# Mutating a minibinder against a bacterial SCP2 domain

Target, an SCP2 domain-containing protein from an Alphaproteobacteria bacterium: MSDANTPNSLLAAAQKTFTEPFGGAITLLVEGGSDKAIRIDGRKTPPVVSAANAGGKADCIWRAAPDILLRAISGERGFESVYVSGQLSICGDMSVVARLNLKQAK

Starting design, a 69-residue minibinder: MSPEEIERMARYKRRSKILIFQLFRMFEKAKKDPERFERYAEYIREISRLFAAGDYEGAFEFLKEILSQ

Backbone model:
Amino acid sequence: MSDANTPNSLLAAAQKTFTEPFGGAITLLVEGGSDKAIRIDGRKTPPVVSAANAGGKADCIWRAAPDILLRAISGERGFESVYVSGQLSICGDMSVVARLNLKQAK
Amino acid sequence: MSPEEIERMARYKRRSKILIFQLFRMFEKAKKDPERFERYAEYIREISRLFAAGDYEGAFEFLKEILSQ
């Protein structure tokens, strides 16, 4: 069966979630693991979602544990919960977040 | 910074994070109005700069002003 590597599960979830351009780029930075990251290039049509190392260019960076990042991209309710509680940290241009409108996760 | 000041800033941080979602909704509703869309995008960028500077009280006050329009 598949390897239970959390970054791979997050990559698949991000690929299913980010299907419409949003005029920016996001890096999901996974805390507590290797320096693996997921880049979402929302300037492309369709967006390009790829595994990456930390340090690539992005308009905003989302930092959290892997399960928190999964919850954050699953829908508006999950995102708001983990962001307001501080489990998810976002640095950079929040207008990119606003353009996402996590309805895409439905 | 005193314990009271730390807690005050934490309250503004939490309140600003709650209020920004109202602005996100206004931004989404403005997506077919280019002038309003760009105006709200710039408001959100200013809030982003205030967050980056640690000025959560300023971000909260700016959000209150925007949302009262």

The target's site includes a helical stretch bearing Phe79, Glu80, Tyr83 and Val84, and a loop and helix running from Asp93 to Arg99. The binder's first helix spans both, while its second meets the latter.

All structures and outcomes here are computational predictions, not assay measurements. Every mutation is in the binder, and each variant is made from the running best, initially the starting design.

## Phe51 to Tyr

Phe51, on the second helix, grazes target Tyr83. Tyrosine here has a neutral predicted influence on binding. Tyr51 rests against target Met94 while binder Ile20 loses that contact, so the two effects may cancel. Phe51 stays.

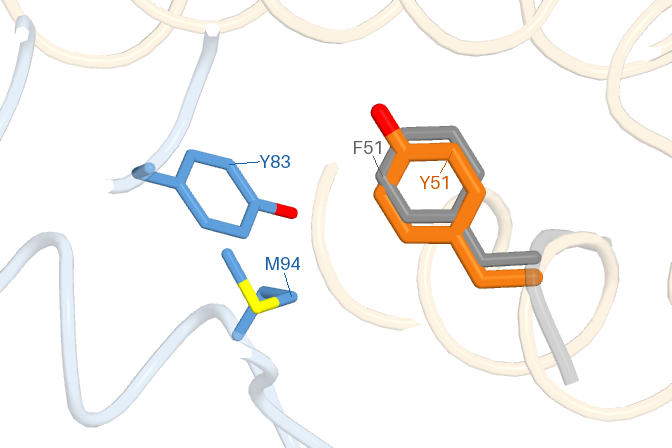
Phe51 to Tyr near target Tyr83 and Met94, with the old side chain gray, the new one orange and target residues blue. Here and below, any dashes link polar atoms that lie close in one sampled model; a bond that most other predictions lack is treated as absent in the text.

## Arg45 to Asn

Arg45, on the second helix, lies against target Asp93 and forms a salt bridge with it, despite the like charge of target Arg99 nearby. The binder with Asn45 is a far weaker predicted hit than the running best. No reliable pose emerges; short, neutral asparagine probably cannot replace the charge pairing.

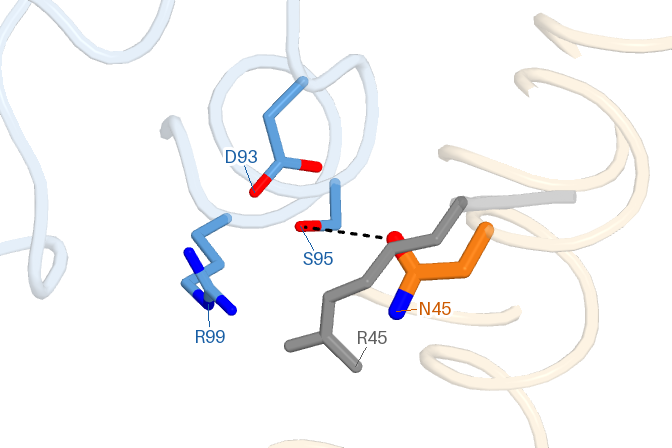
Arg45 to Asn beside target Asp93, Ser95 and Arg99.

## Ile20 to His and Phe24 to His

On the first helix, Ile20 touches target Met94, and Phe24 covers Met94, Val97 and Ala98. The takeaway for the two histidines: predicted binding deteriorates sharply. The binder's placement becomes uncertain. Polar rings likely suit this greasy patch poorly, though their separate effects are unknown.

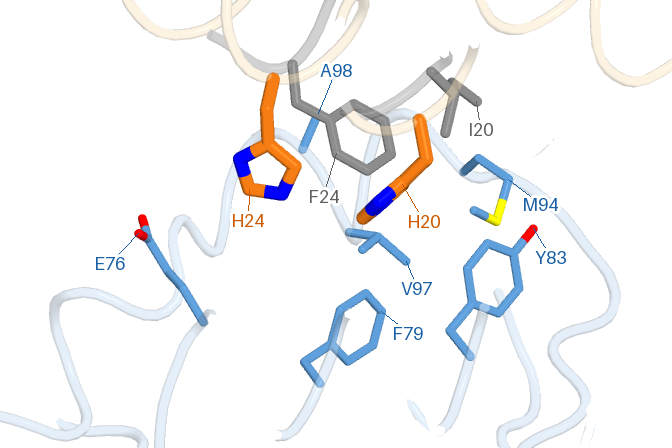
Ile20 to His and Phe24 to His, overlaid on the earlier pose near target Met94, Val97 and Ala98.

## Phe21 to Gly and Phe37 to Val

First-helix Phe21 sits against target Phe79, Glu80 and Tyr83; second-helix Phe37 leans on target Arg99. If we introduce both mutations, we expect much looser binding. Both replacements only skim the target. Binder Ile20 and Phe24 gain contact with target Tyr83 but lose Met94 and Ala98 respectively, and Ile18 loses target Val84. Removing two rings apparently unsettles the whole fit.

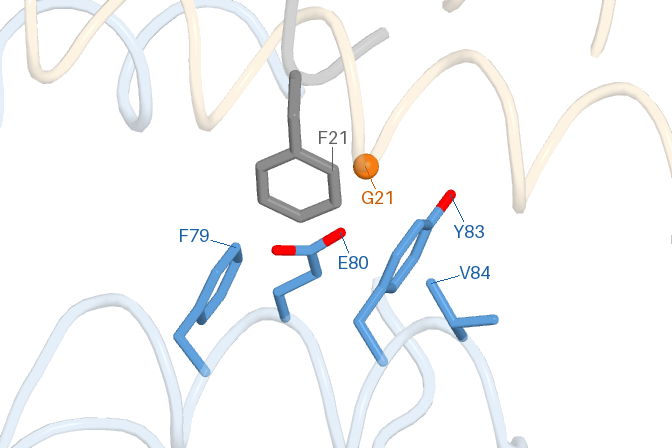
Phe21 to Gly beside target Phe79, Glu80, Tyr83 and Val84.

## Arg45 to Tyr

Arg45 pairs with target Asp93. With tyrosine, modelled target engagement falls far below the running best. Tyr45 still touches Asp93 but makes no salt bridge. Together with the asparagine variant, this suggests that positive charge matters more than bulk here.

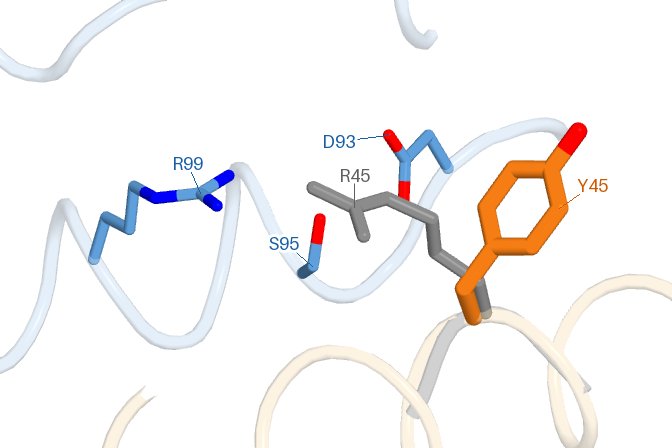
Arg45 to Tyr beside target Asp93, Ser95 and Arg99.

## Phe24 to Tyr and Phe27 to Thr

Phe24 covers target Met94, Val97 and Ala98, and Phe27, a turn along, meets Ala98 and Arg99. This pair of mutations strongly disfavors predicted binding. No dependable pose results. A hydroxyl on a nonpolar surface, the loss of a ring, or both could be responsible.

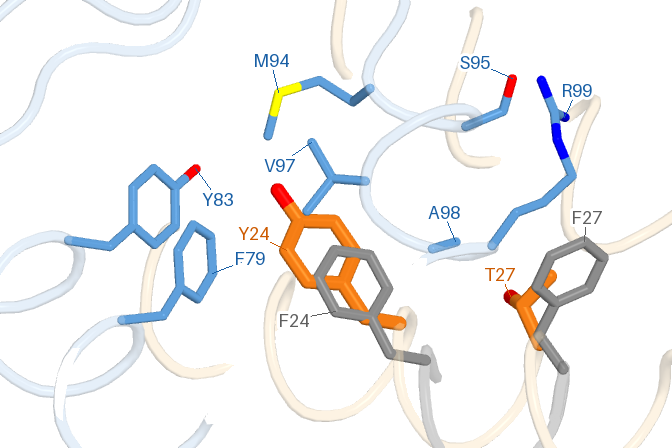
Phe24 to Tyr and Phe27 to Thr near target Met94, Val97, Ala98 and Arg99.

## Ile20 to Glu and Arg25 to Tyr

Ile20 contacts target Met94, while first-helix Arg25 brushes target Glu80. This binder is a much weaker computed hit. Its pose is unresolved. Putting a carboxylate beside methionine may be costly, as may removing a positive charge near Glu80.

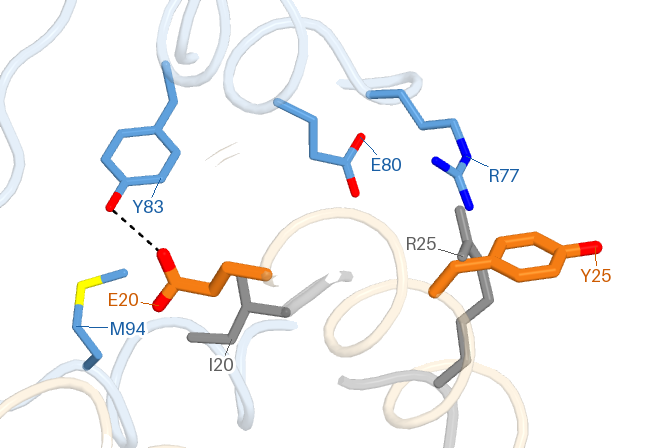
Ile20 to Glu and Arg25 to Tyr near target Glu80, Tyr83 and Met94.

## Ile18 to Pro

Ile18 rests on target Val84. The takeaway for proline: predicted binding drops steeply. The complex has no trustworthy arrangement. Proline lacks a backbone amide hydrogen and probably distorts the first helix, which carries much of the interface.

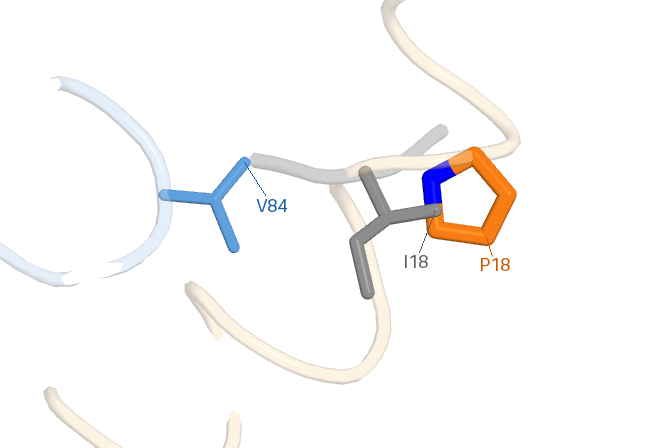
Ile18 to Pro, overlaid on the earlier pose beside target Val84.

## Phe24 to His and Ala41 to Lys

Phe24 lies across target Met94, Val97 and Ala98; second-helix Ala41 just reaches target Ser95. Introducing histidine and lysine gives much looser predicted binding. No firm pose is found. Histidine may be too polar, and the long lysine may crowd the interface.

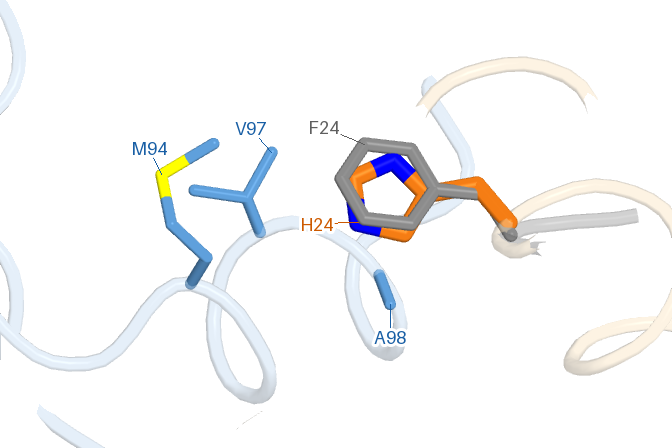
Phe24 to His, overlaid on the earlier pose beside target Met94, Val97 and Ala98.

## Phe21 to Leu and Phe24 to Thr

These phenylalanines span the site from target Phe79 and Tyr83 to Met94 and Ala98. Modelled engagement with the two replacements is greatly reduced. The binder has no clear placement, plausibly because smaller side chains leave both patches underfilled.

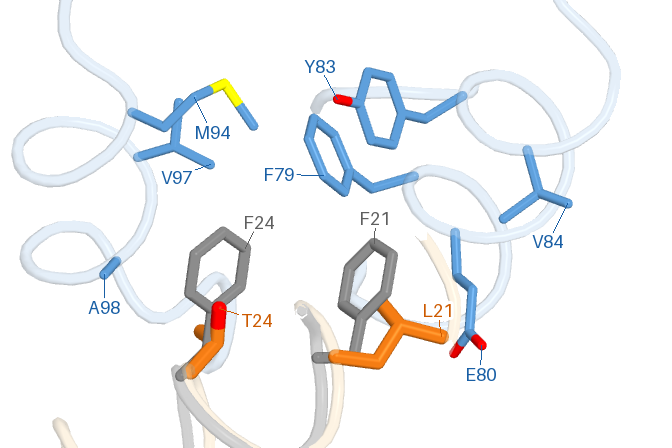
Phe21 to Leu and Phe24 to Thr, overlaid on the earlier pose near target Phe79, Tyr83, Met94 and Val97.

## Phe51 to Leu

Phe51 makes only glancing contact with target Tyr83. Leucine strongly disfavors predicted binding. Its contact is just as faint, so the contacts do not explain the loss. Since tyrosine is tolerated, an aromatic ring may support the binder's own packing.

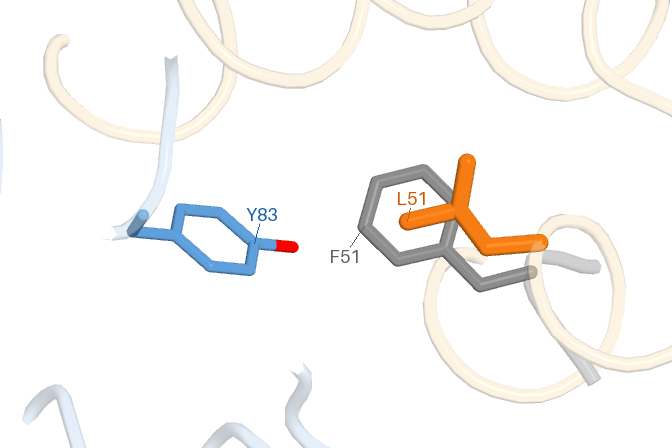
Phe51 to Leu near target Tyr83.

## Ile20 to Phe

Ile20 nestles against target Met94. The binder with Phe20 is a far weaker predicted hit, and no convincing pose emerges. Phenylalanine is also hydrophobic, so its size or shape is the likelier problem.

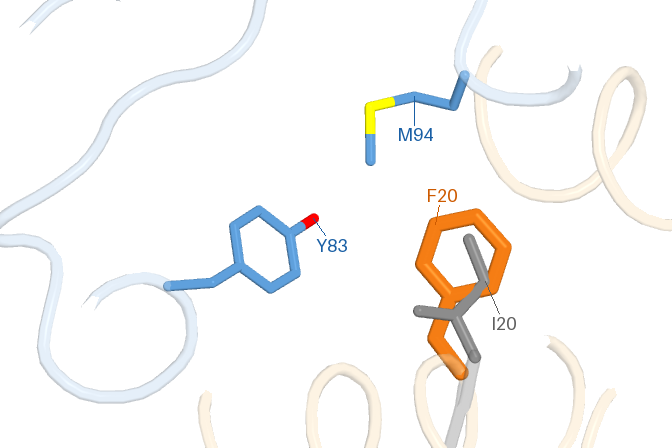
Ile20 to Phe near target Tyr83 and Met94.

## Phe21 to His

Phe21 contacts target Phe79, Glu80 and Tyr83. The takeaway for histidine: computed binding deteriorates badly, leaving the pose uncertain. This single mutation suggests that the target's aromatic patch needs a large nonpolar partner, and that a smaller polar ring is insufficient.

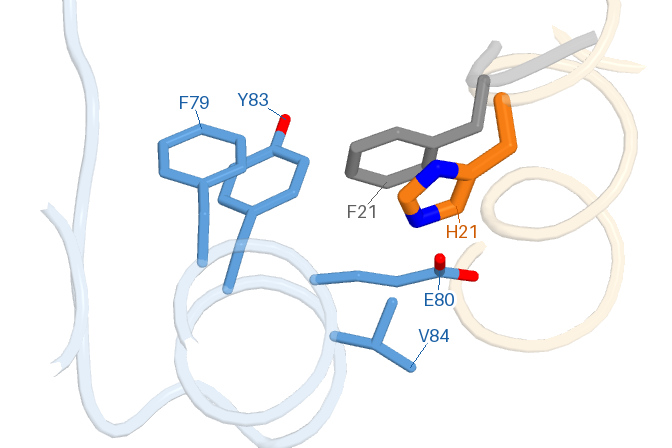
Phe21 to His, overlaid on the earlier pose beside target Phe79, Glu80, Tyr83 and Val84.

## Lys17 to Arg

First-helix Lys17 lies along target Tyr83 and Val84 and hydrogen-bonds to the Tyr83 backbone. If we introduce arginine, we expect looser binding. Arg17 keeps these contacts and adds a hydrogen bond to the Val84 backbone, so the contacts leave the decline unexplained.

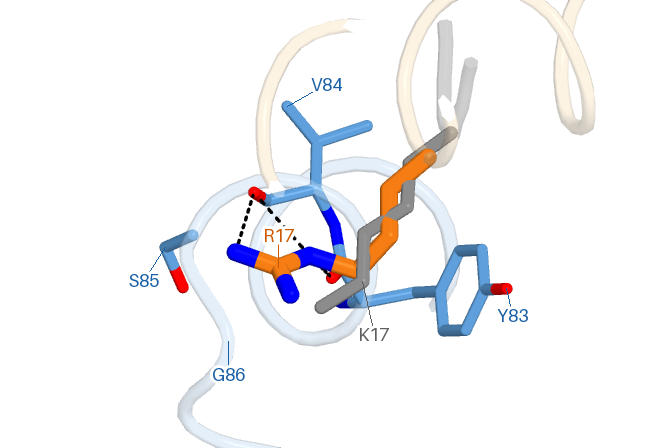
Lys17 to Arg beside target Tyr83, Val84, Ser85 and Gly86.

## Phe51 to Met

Phe51 sits at the fringe of target Tyr83. With methionine, predicted engagement is reduced, though less than with leucine. The faint contact persists and explains little, but the result again fits a preference for a ring.

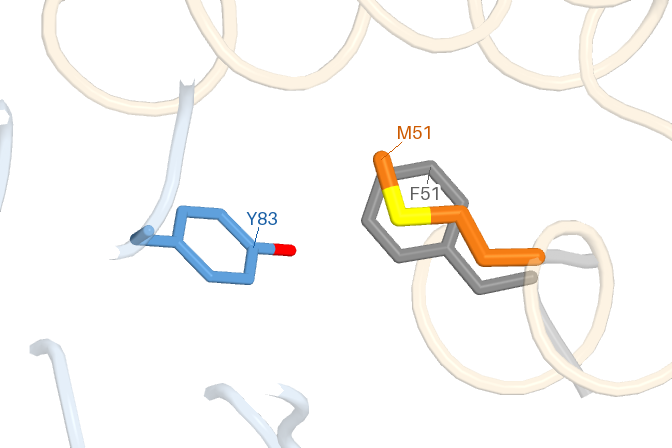
Phe51 to Met near target Tyr83.

## Ala52 to Asp

Ala52, on the second helix, has no consistent target contact. Aspartate here favors predicted binding. Asp52 reaches target Cys91 and hydrogen-bonds to the backbone of Gly92, probably anchoring the helix to a loop beyond alanine's reach. This variant becomes the running best.

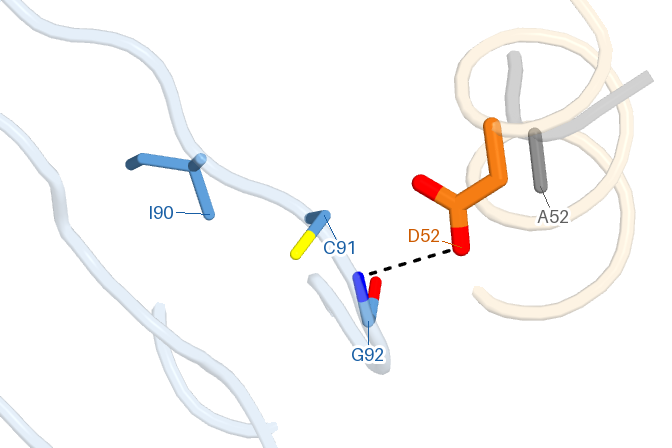
Ala52 to Asp beside target Ile90, Cys91 and Gly92.

## Glu28 to Gln and Tyr56 to Trp

First-helix Glu28 forms a salt bridge with target Lys103 in the starting design, but has no lasting contact in the running best. Nor does third-helix Tyr56. The binder with both mutations is a stronger predicted hit. Gln28 hydrogen-bonds to the backbone of target Ala98, while Trp56 makes no stable target contact. Glutamine's amide can donate a hydrogen bond, unlike charged glutamate, which may help, though neither mutation is tested alone. Both join Asp52 in the running best.

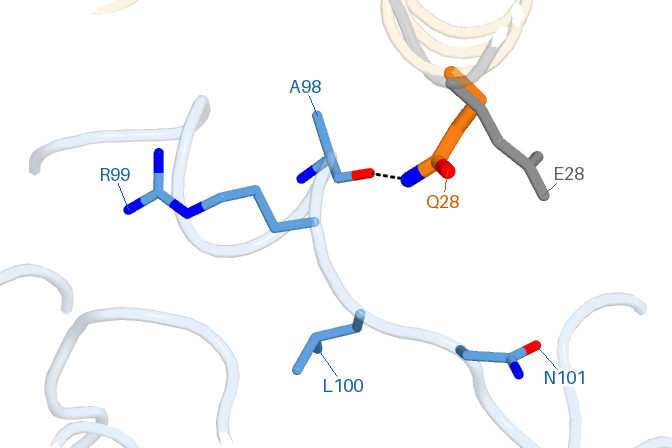
Glu28 to Gln beside target Ala98, Arg99, Leu100 and Asn101.

## Phe24 to Tyr and Gln28 to His

Phe24 covers target Met94, Val97 and Ala98, and Gln28 bonds to the Ala98 backbone. The takeaway for this pair: predicted binding worsens greatly. His28 preserves the hydrogen bond, but Tyr24 loses Met94, which binder Phe51 now touches. The added hydroxyl may displace the ring, although histidine could share the blame.

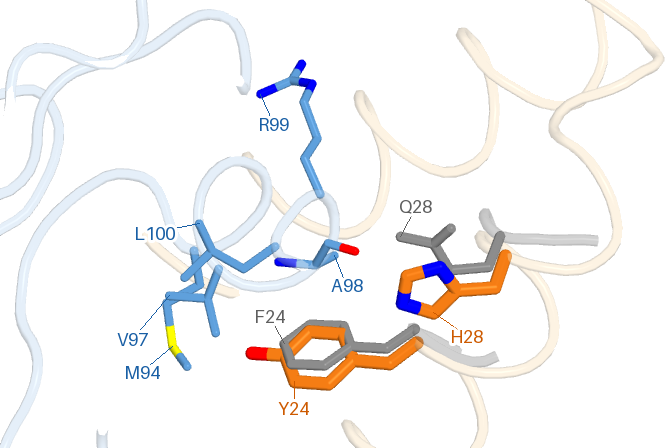
Phe24 to Tyr and Gln28 to His near target Met94, Val97 and Ala98.

## Ile18 to Val

Ile18 touches target Val84. If we introduce valine, we expect steady binding. Val18 keeps the contact, suggesting that a smaller hydrophobic group suffices if the helix is preserved. The running best retains Ile18.

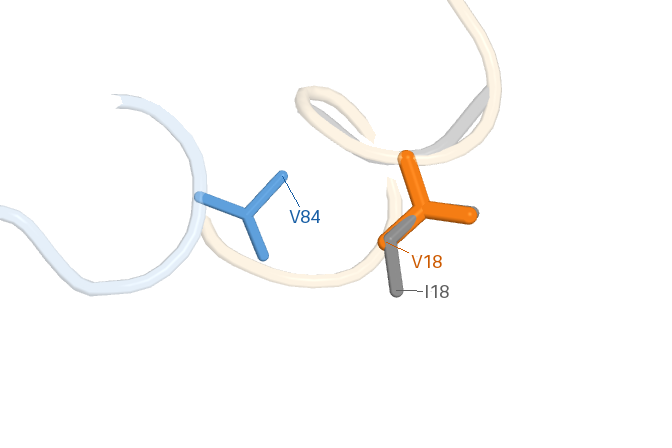
Ile18 to Val beside target Val84.

## The final design

The overall best carries Ala52 to Asp, Glu28 to Gln and Tyr56 to Trp. Its predicted binding is far better than the starting design's, and its interface is modelled with confidence.

Final sequence: MSPEEIERMARYKRRSKILIFQLFRMFQKAKKDPERFERYAEYIREISRLFDAGDWEGAFEFLKEILSQ

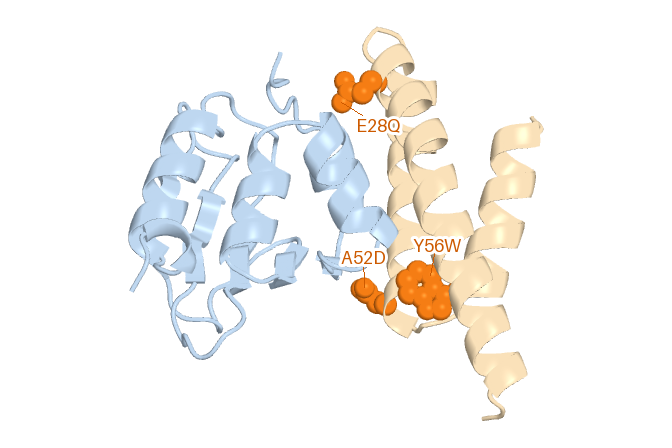
The final complex, with the target pale blue, the binder pale orange and the mutated side chains as orange spheres.

## What this target wants

The predictions favor a nonpolar center on the binder: Phe21 against target Phe79 and Tyr83, Phe24 across Met94, Val97 and Ala98, and isoleucine at position 20 beside Met94. Phe27 and Ile44 extend this surface, though neither is tested alone, and Phe24 is only ever mutated with another residue. Position 18 accepts isoleucine or valine, and position 51 prefers phenylalanine or tyrosine.

Around this center, they favor polar side chains that bond to the target's backbone: Lys17 to Tyr83, Asp52 to Gly92, Ser48 to Gly92 and Met94, and probably Gln28 to Ala98. Position 45 prefers arginine near target Asp93, although the final model shows contact without a persistent salt bridge.

The predictions argue against shrinking the central rings or making them polar, a bulky ring at position 20, proline at 18, neutral residues at 45, and leucine or methionine at 51. As Arg17 shows, an extra hydrogen bond does not by itself improve predicted binding.